Client: My target is 6-carboxy-5,6,7,8-tetrahydropterin synthase from a Terriglobia bacterium, and my starting design is an 87-residue minibinder. How does it sit?

Target: MFRVTRQYRFAASHRLHAAGLSEEQNRVLYGKCNNPYGHGHNYVVDVSACGPTDERTGRVLDIRLLDQLVARQVLGPFEHRNLNAEVECFESVVPTSENLAAEICRRLKKNWSTAFPGEWPKLEKIRIAETTRNIFEIRTDEIE

Starting design: MEELAKEIYELEEKAEEILKKEGYSIDGYEKLKKEASEFVDKMIDEFKSLDEEDRESAVIILETFLFQFMREPGQEEFVEKLMKKVR

A model of the two together, with the target as the first chain:
Amino acid sequence: MFRVTRQYRFAASHRLHAAGLSEEQNRVLYGKCNNPYGHGHNYVVDVSACGPTDERTGRVLDIRLLDQLVARQVLGPFEHRNLNAEVECFESVVPTSENLAAEICRRLKKNWSTAFPGEWPKLEKIRIAETTRNIFEIRTDEIE
Amino acid sequence: MEELAKEIYELEEKAEEILKKEGYSIDGYEKLKKEASEFVDKMIDEFKSLDEEDRESAVIILETFLFQFMREPGQEEFVEKLMKKVR
Repeated sequence: MFRVTRQYRFAASHRLHAAGLSEEQNRVLYGKCNNPYGHGHNYVVDVSACGPTDERTGRVLDIRLLDQLVARQVLGPFEHRNLNAEVECFESVVPTSENLAAEICRRLKKNWSTAFPGEWPKLEKIRIAETTRNIFEIRTDEIE
Repeated sequence: MEELAKEIYELEEKAEEILKKEGYSIDGYEKLKKEASEFVDKMIDEFKSLDEEDRESAVIILETFLFQFMREPGQEEFVEKLMKKVR
């Protein structure tokens, strides 16, 4: 049984603003990310799956299938986008790195069987780095 | 940095106005390229005056805006070449 992690990168912009907080509360809470004209990040996303090696190939998973799934479910929808304005789920949810990681995890979990229909491999977790110092992680068993 | 992000937003408003008048035509895209090129040439020094974190954010904001309107293969290449001036 092995755990395999594959890394992806995308740039996106957002504004962090909670409707239930005052303008001053938002400015203090979100800092530079509260900029009304946007704030950009280069996100690094680690996708982790687990499974046994296939006896014929010696591999845990087909990397091409994973890359195609991530391109379709993550990179296409998010890359080079303003998350608030161009991504429907963030119309009503503040696009924090935590919420982005959770959404990426949901999309991959929901569509996992289109790439990997068998019992193995299984999606385990998503890790997102907003910066080299701001890193967020969620496991598939922690999300609905 | 906030001021530069505001100027990028103003460029976006100009781009929307061009598309409203010209549509998604060859002439419309040529006008968009001209406006984006003039903006970058005007603002190169402001991008480069930012510290690394702020410049990275400003570059992503501009790039995100340009890709809203310029996603066809030849247009994407133009955007990438233009962004090299401010990275």

Consultant: Every structure and binding effect here is computed, not measured. The binder's third helix does most of the work. Its Ile60 rests on the target's Ala11, Ala12 and Gly40 to Asn42, while its Ile61 lies against Gly38 and His39. At one end of that helix, Glu53 and Asp54 form salt bridges with target Lys32. Toward the other, Glu63, Thr64, Phe67 and Arg71 gather around target His80. The binder's first helix leans on target Tyr37.

Client: The first variant combines Ile60Val with Thr64Gln. Ile60 occupies that patch around target Gly40, and Thr64 touches target His80, Arg81 and Asn82.

Consultant: It scores above the start and becomes the running best. Val60 keeps the patch except for Asn42, which binder Glu56 now packs against. Gln64 gives up Asn82 but hydrogen-bonds to target Ser13. Binder Gln68 and Arg71 lose their links to target Glu86 and the His80 backbone. Either the smaller valine or the new hydrogen bond could outweigh those losses.

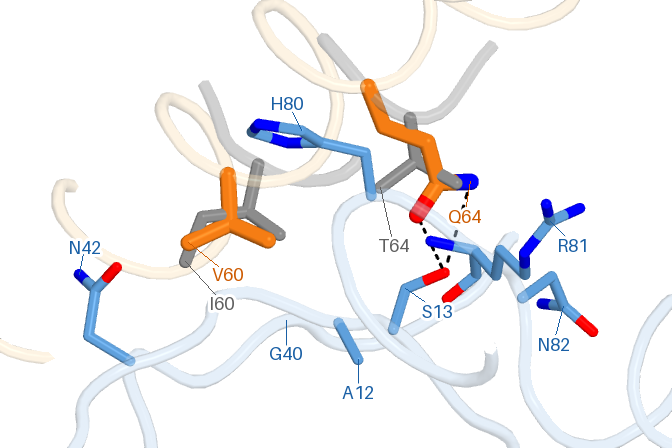
Ile60Val and Thr64Gln near target Ser13, Gly40 and His80, with old side chains gray, new ones orange and target residues blue. The close-ups each come from a single predicted structure, whose polar contacts are dashed; the text counts only contacts that most of the models share.

Client: What about Lys6Gln with Ser57His? Lys6 lies against target Tyr37, and Ser57 hydrogen-bonds to the backbone of target Gly40.

Consultant: The predicted effect is strongly negative, and no reliable binding arrangement emerges. Serine's short hydroxyl suits a close approach to a backbone, where a histidine ring may not fit. Losing Lys6 could also contribute.

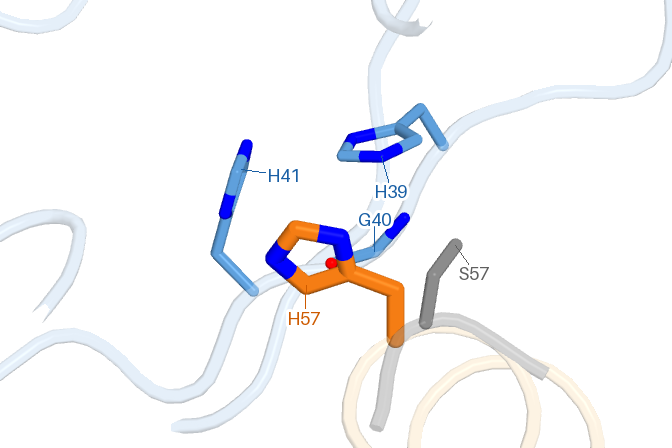
Ser57His overlaid on the earlier pose, beside target His39, Gly40 and His41.

Client: And Glu53Met, Gln64Leu and Arg71Ser? Glu53 pairs with target Lys32, Gln64 bonds to Ser13, and Arg71 sits near the similarly charged target Arg81.

Consultant: Computed binding goes down, so these are dropped. Met53 only grazes target Thr131, Ser71 makes no lasting contact, and Leu64 touches Ala11 through Ser13 and His80. Giving up a salt bridge and a hydrogen bond may cost more than easing the charge repulsion returns.

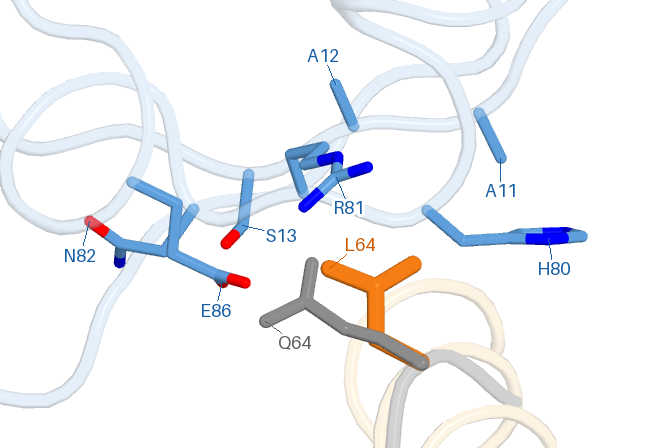
Gln64Leu among target Ala11, Ala12, Ser13, His80 and Arg81.

Client: Suppose we make Gln64Val and Glu72Lys. Gln64 touches target His80 and Arg81 as well as Ser13, while Glu72 has no stable contact.

Consultant: The modelled interface improves, making this the running best. Val64 nestles against target Ala12, His80 and Arg81, and binder Glu63 gains a hydrogen bond to His80. Lys72 stays clear of the target. The bond to Ser13 is evidently dispensable, and a compact nonpolar side chain may fit well here, though the charge change could matter too.

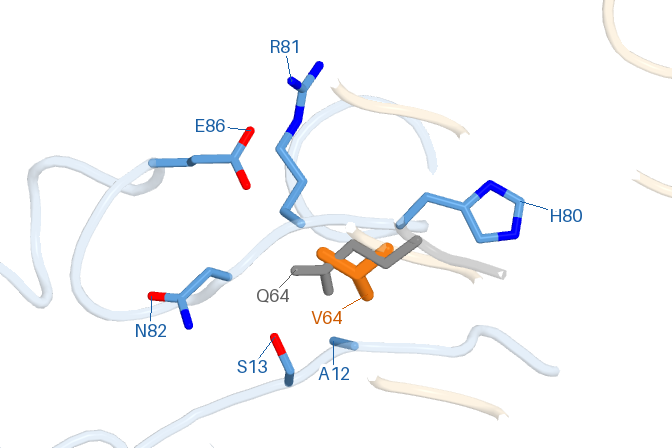
Gln64Val beside target Ala12, Ser13, His80 and Arg81.

Client: How do Met43Tyr, Ile61Phe and Phe67His fare? Met43 is off the interface, Ile61 touches target Gly38 and His39, and Phe67 touches His80.

Consultant: Predicted affinity is higher, and all three are carried forward. Phe61 extends its reach to target Ser13 and Tyr37, His67 stays against His80, and Tyr43 makes no steady contact. Binder Ser57 also gains a backbone-to-backbone hydrogen bond with Gly40. The broad ring at 61 plausibly covers the target loop better, but its share cannot be separated from the others.

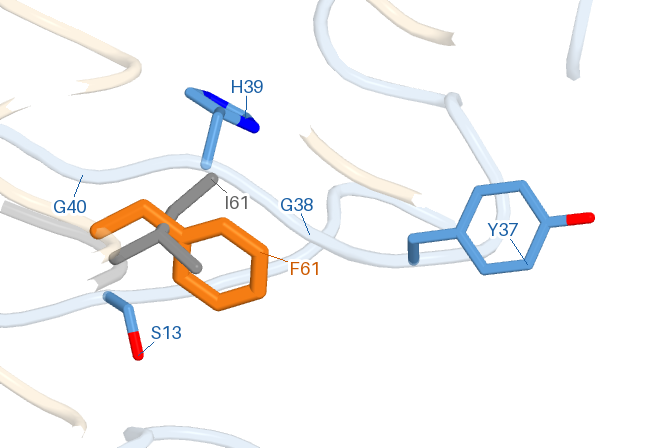
Ile61Phe against target Ser13, Tyr37, Gly38 and His39.

Client: Next come Val60Arg, Val64Ser and Arg71Asp. Val60 sits on target Ala11, Gly40 and His41. Val64 spans Ala11 through Ser13, His80 and Arg81, and Arg71 remains near Arg81.

Consultant: This scores far below the running best, with no dependable placement of the binder. Aspartate might complement Arg81, but the other substitutions put a long charged chain and a small polar one into the central nonpolar contact, which probably overwhelms any benefit.

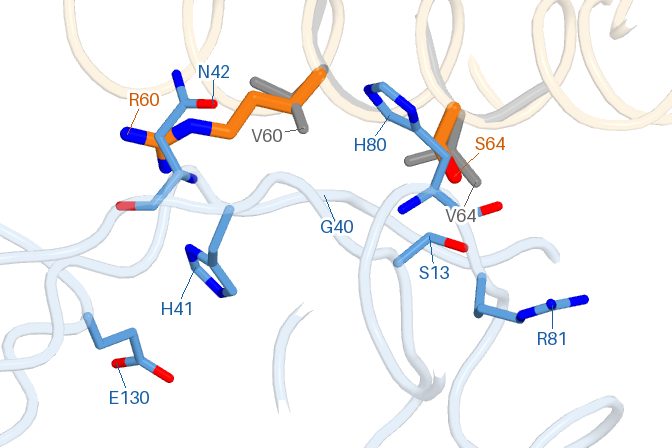
Val60Arg and Val64Ser overlaid on the earlier pose, near target Ser13, Gly40, His41 and His80.

Client: What happens with Ala5Val, Asp54Gln and Glu63Asp? Ala5 brushes target Asn35, Tyr37 and Gly38, Asp54 pairs with Lys32, and Glu63 bonds to His80.

Consultant: Computed binding goes down sharply, and the binder's position becomes uncertain. Each substitution looks mild, yet glutamine removes the charge facing Lys32, aspartate may be too short to reach His80, and valine adds bulk near the target loop. Any of these could be responsible.

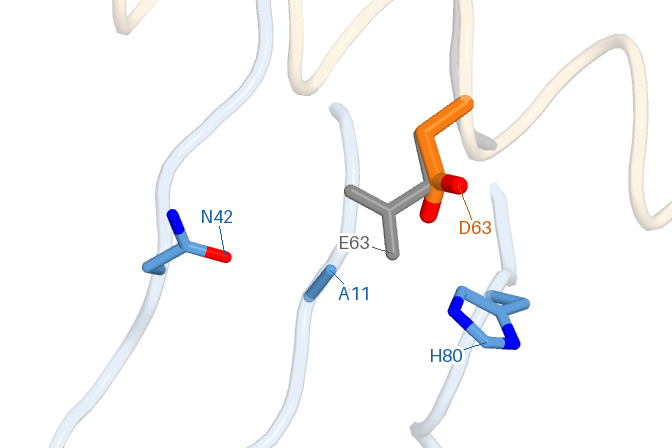
Glu63Asp overlaid on the earlier pose, near target Ala11, Asn42 and His80.

Client: Consider Tyr9Asp, Asp54Gly and Val64Ile. Tyr9 rests on target Tyr37, Asp54 holds Lys32, and Val64 lies between Ser13 and His80.

Consultant: The modelled interface deteriorates severely, leaving no trustworthy pose. An aromatic contact and a salt bridging side chain are removed together, and glycine tends to loosen a helix. That makes it hard to judge the modest enlargement at 64.

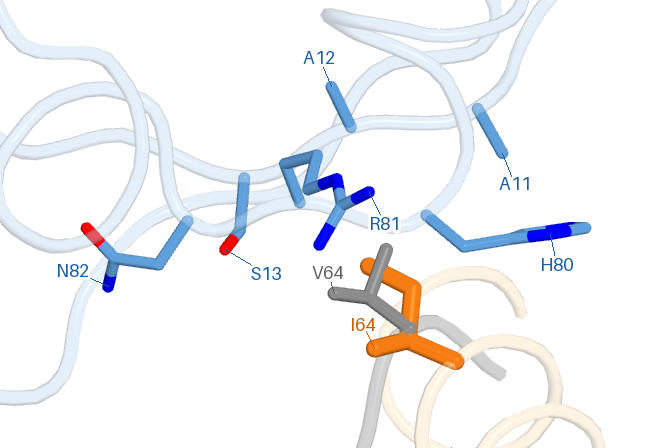
Val64Ile among target Ala11, Ala12, Ser13, His80 and Arg81.

Client: What of Lys21Glu and Leu82Val? These are in the binder's first and fourth helices, and neither holds a contact with the target.

Consultant: Predicted affinity is essentially unchanged, so the running best stays. The new residues also remain off the interface, which probably explains why a charge reversal and a smaller side chain matter so little.

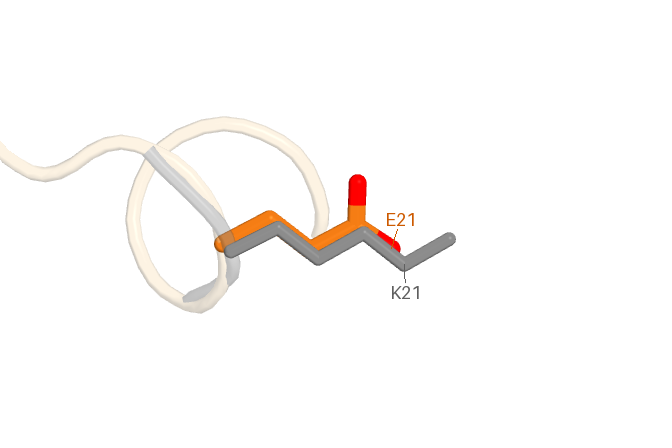
Lys21Glu, with no target residue near enough to draw.

Client: Take Ser57Asn, Phe61Ser and Glu63Val. Ser57 bonds to target Gly40, Phe61 covers Ser13 and Tyr37 through His39, and Glu63 bonds to His80.

Consultant: Here the predicted effect is heavily negative, and no convincing complex forms. Serine cannot cover the surface that phenylalanine does, valine's side chain cannot hydrogen-bond, and asparagine may crowd Gly40. The damage could well be shared.

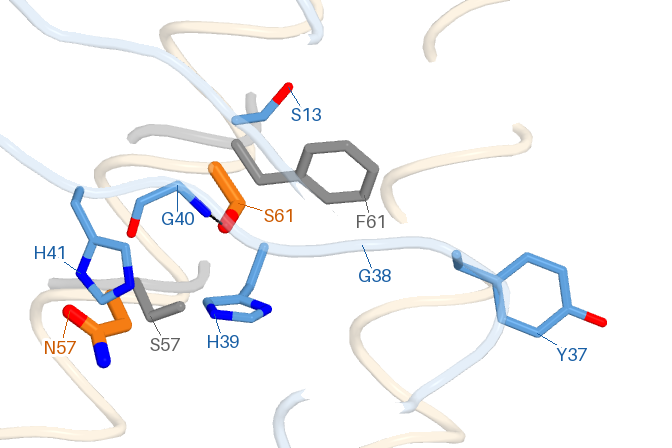
Ser57Asn and Phe61Ser beside target Ser13 and Tyr37 through His41.

Client: How about Tyr9Lys with Glu63Met? Those residues engage target Tyr37 and His80, respectively.

Consultant: The variant scores below the running best. Lys9 still lies on Tyr37, but Met63 loses the bond to His80 and only skims Ala11 and Asn42. Binder Val60 also slips off Ala11. Methionine has length without a carboxylate, and lysine lacks a flat ring, so both may be poorer partners.

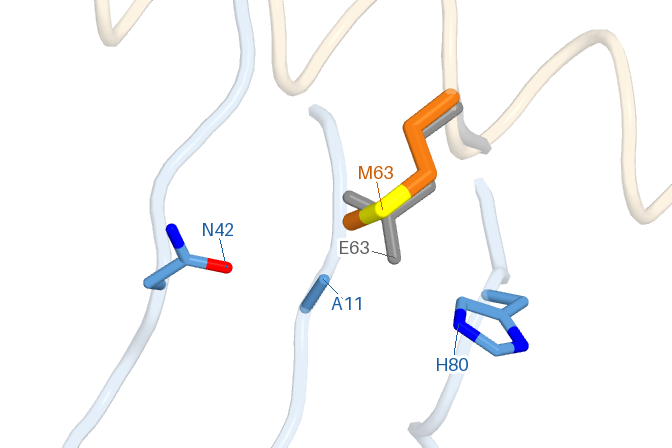
Glu63Met near target Ala11, Asn42 and His80.

Client: And Asp54Ala, Val60Ser and Arg71Trp? Asp54 pairs with target Lys32, Val60 sits on Ala11, Gly40 and His41, and Arg71 neighbours Arg81.

Consultant: Predicted affinity is much lower, and the binder finds no well-defined position. Alanine cannot form the salt bridge, and serine probably leaves the central patch underfilled. The bulky tryptophan's part is unclear.

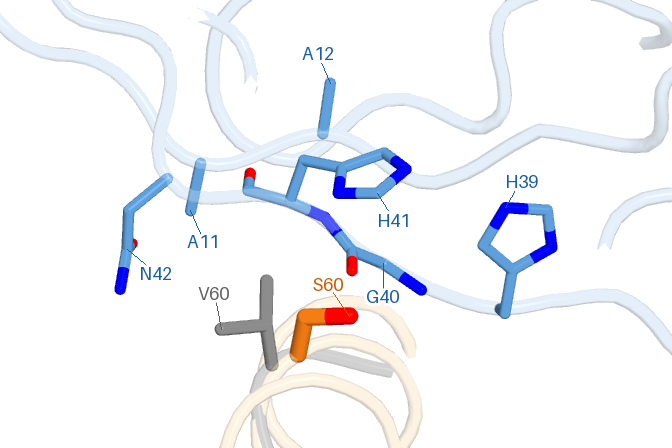
Val60Ser overlaid on the earlier pose, near target Ala11, Gly40 and His41.

Client: What does Tyr9Ile with Val60His do? Tyr9 meets target Tyr37, and Val60 occupies the patch by Gly40.

Consultant: Computed binding goes down a long way, without a credible pose. Histidine may be too wide and polar for a spot that accepts valine or isoleucine, although the loss of the ring at 9 could count as well.

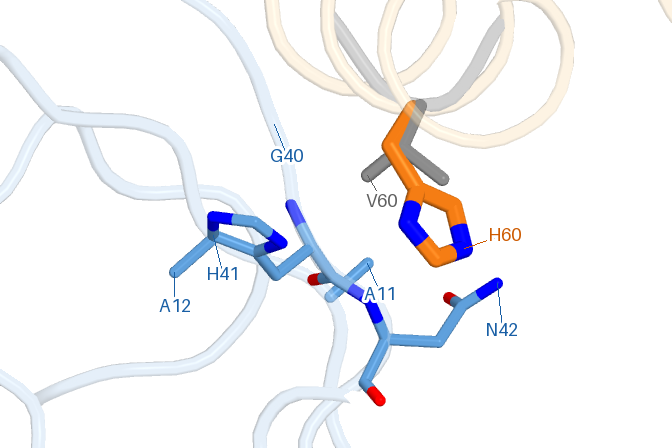
Val60His overlaid on the earlier pose, near target Ala11, Gly40, His41 and Asn42.

Client: Then there are Glu2Leu, Lys6Glu and Val60Tyr. Glu2 touches target Asn35 and Tyr37, Lys6 touches Tyr37, and Val60 lies on Ala11, Gly40 and His41.

Consultant: It scores well below the running best, and its placement is unreliable. Tyrosine is probably too large to let the helix lie close to the target. The substitutions in the first helix may also disturb the contact with Tyr37.

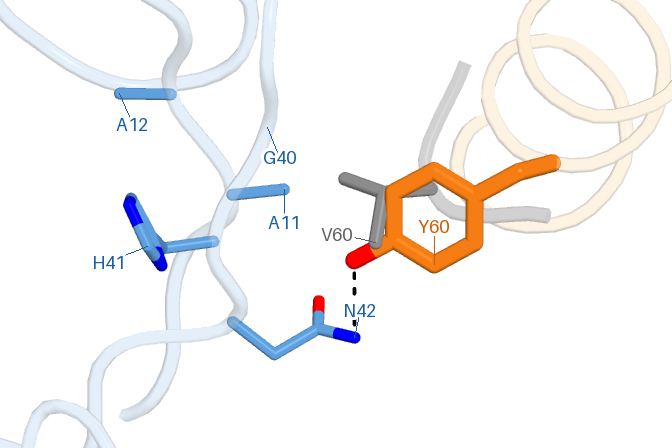
Val60Tyr beside target Ala11, Ala12, Gly40, His41 and Asn42.

Client: What about Tyr9Trp, Asp54Trp and Phe61Tyr? Tyr9 rests on target Tyr37, Asp54 pairs with Lys32, and Phe61 covers Ser13 and Tyr37 through His39.

Consultant: The modelled interface deteriorates, though the binder stays in place. Trp9 keeps Tyr37, and Tyr61 retains the phenylalanine's contacts while adding a hydrogen bond to the Tyr37 backbone. Trp54 lies against Lys32 and His39, but that packing may not make up for the missing salt bridge.

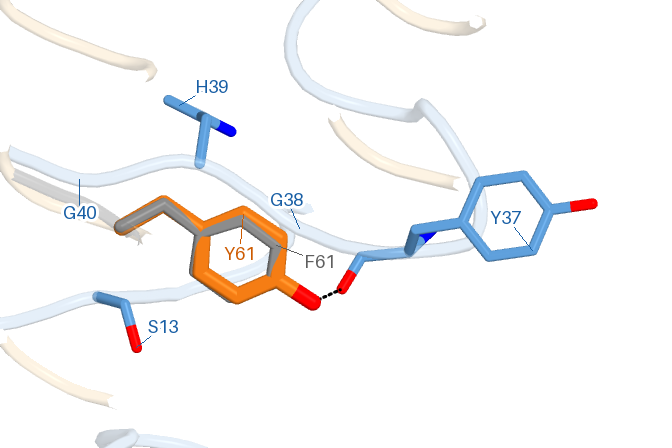
Phe61Tyr against target Ser13, Tyr37, Gly38 and His39.

Client: And Glu7Arg, Ala15Gly and Pro73Val? None of the old residues has a steady contact with the target.

Consultant: The predicted effect is positive, so this becomes the running best. The new residues stay off the interface, but binder Arg71 now hydrogen-bonds to the backbone of target His80 and packs against Arg81. Replacing proline may let the end of the third helix settle differently, though the contacts do not reveal the cause.

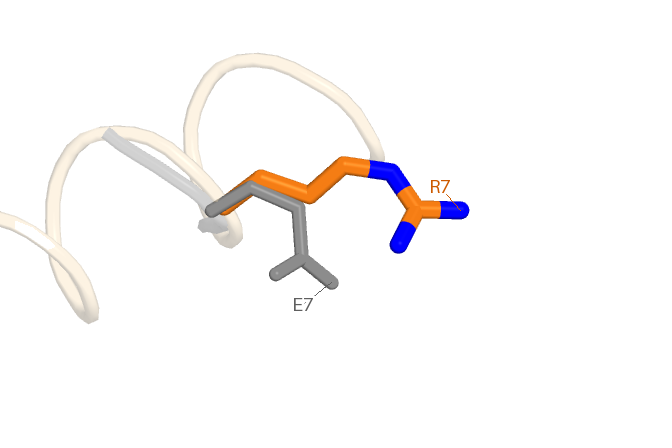
Glu7Arg, with no target residue within drawing range.

Client: Which design comes out best overall?

Consultant: That last variant, which scores far above the start and has a confidently predicted interface. Relative to the start, it carries Glu7Arg, Ala15Gly, Met43Tyr, Ile60Val, Ile61Phe, Thr64Val, Phe67His, Glu72Lys and Pro73Val. In its model, Arg71 also forms a salt bridge with target Glu86, while Glu53 and Glu63 are no longer among the steady contacts.

Final design: MEELAKRIYELEEKGEEILKKEGYSIDGYEKLKKEASEFVDKYIDEFKSLDEEDRESAVVFLEVFLHQFMRKVGQEEFVEKLMKKVR

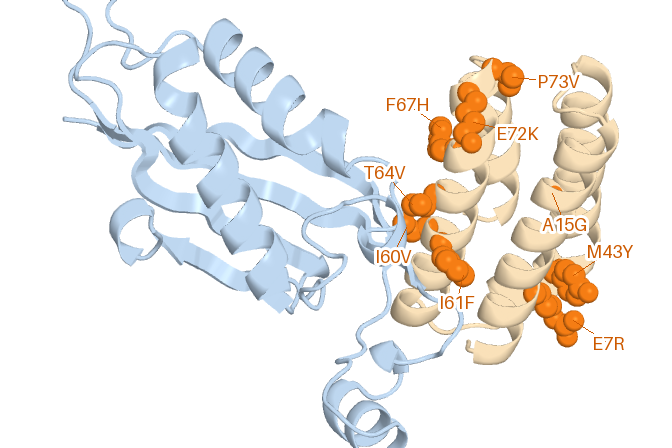
The final complex, with the target pale blue, the binder pale orange and side chains that differ from the start as orange spheres.

Client: So what does this target want from a binder?

Consultant: The predictions favor a closely seated helix with compact nonpolar side chains at 60 and 64, a phenylalanine at 61 covering the target's Tyr37 to His39 loop, and a small serine at 57 bonding to Gly40. Around that core, they favor Asp54 opposite target Lys32, Glu56 bonding to Asn42, and His67 and Arg71 beside His80. Glu2, Lys6 and Tyr9 supply the first helix's contact with Tyr37.

They argue against charged, polar or aromatic residues at 60, extra bulk at 57, shrinking 61 to serine, and removing the charge at 54. Every variant replacing Tyr9 or Glu63 also scores below the running best. Since the substitutions always come in groups, these preferences are inferences, best supported where the pattern repeats, as at 54 and 60.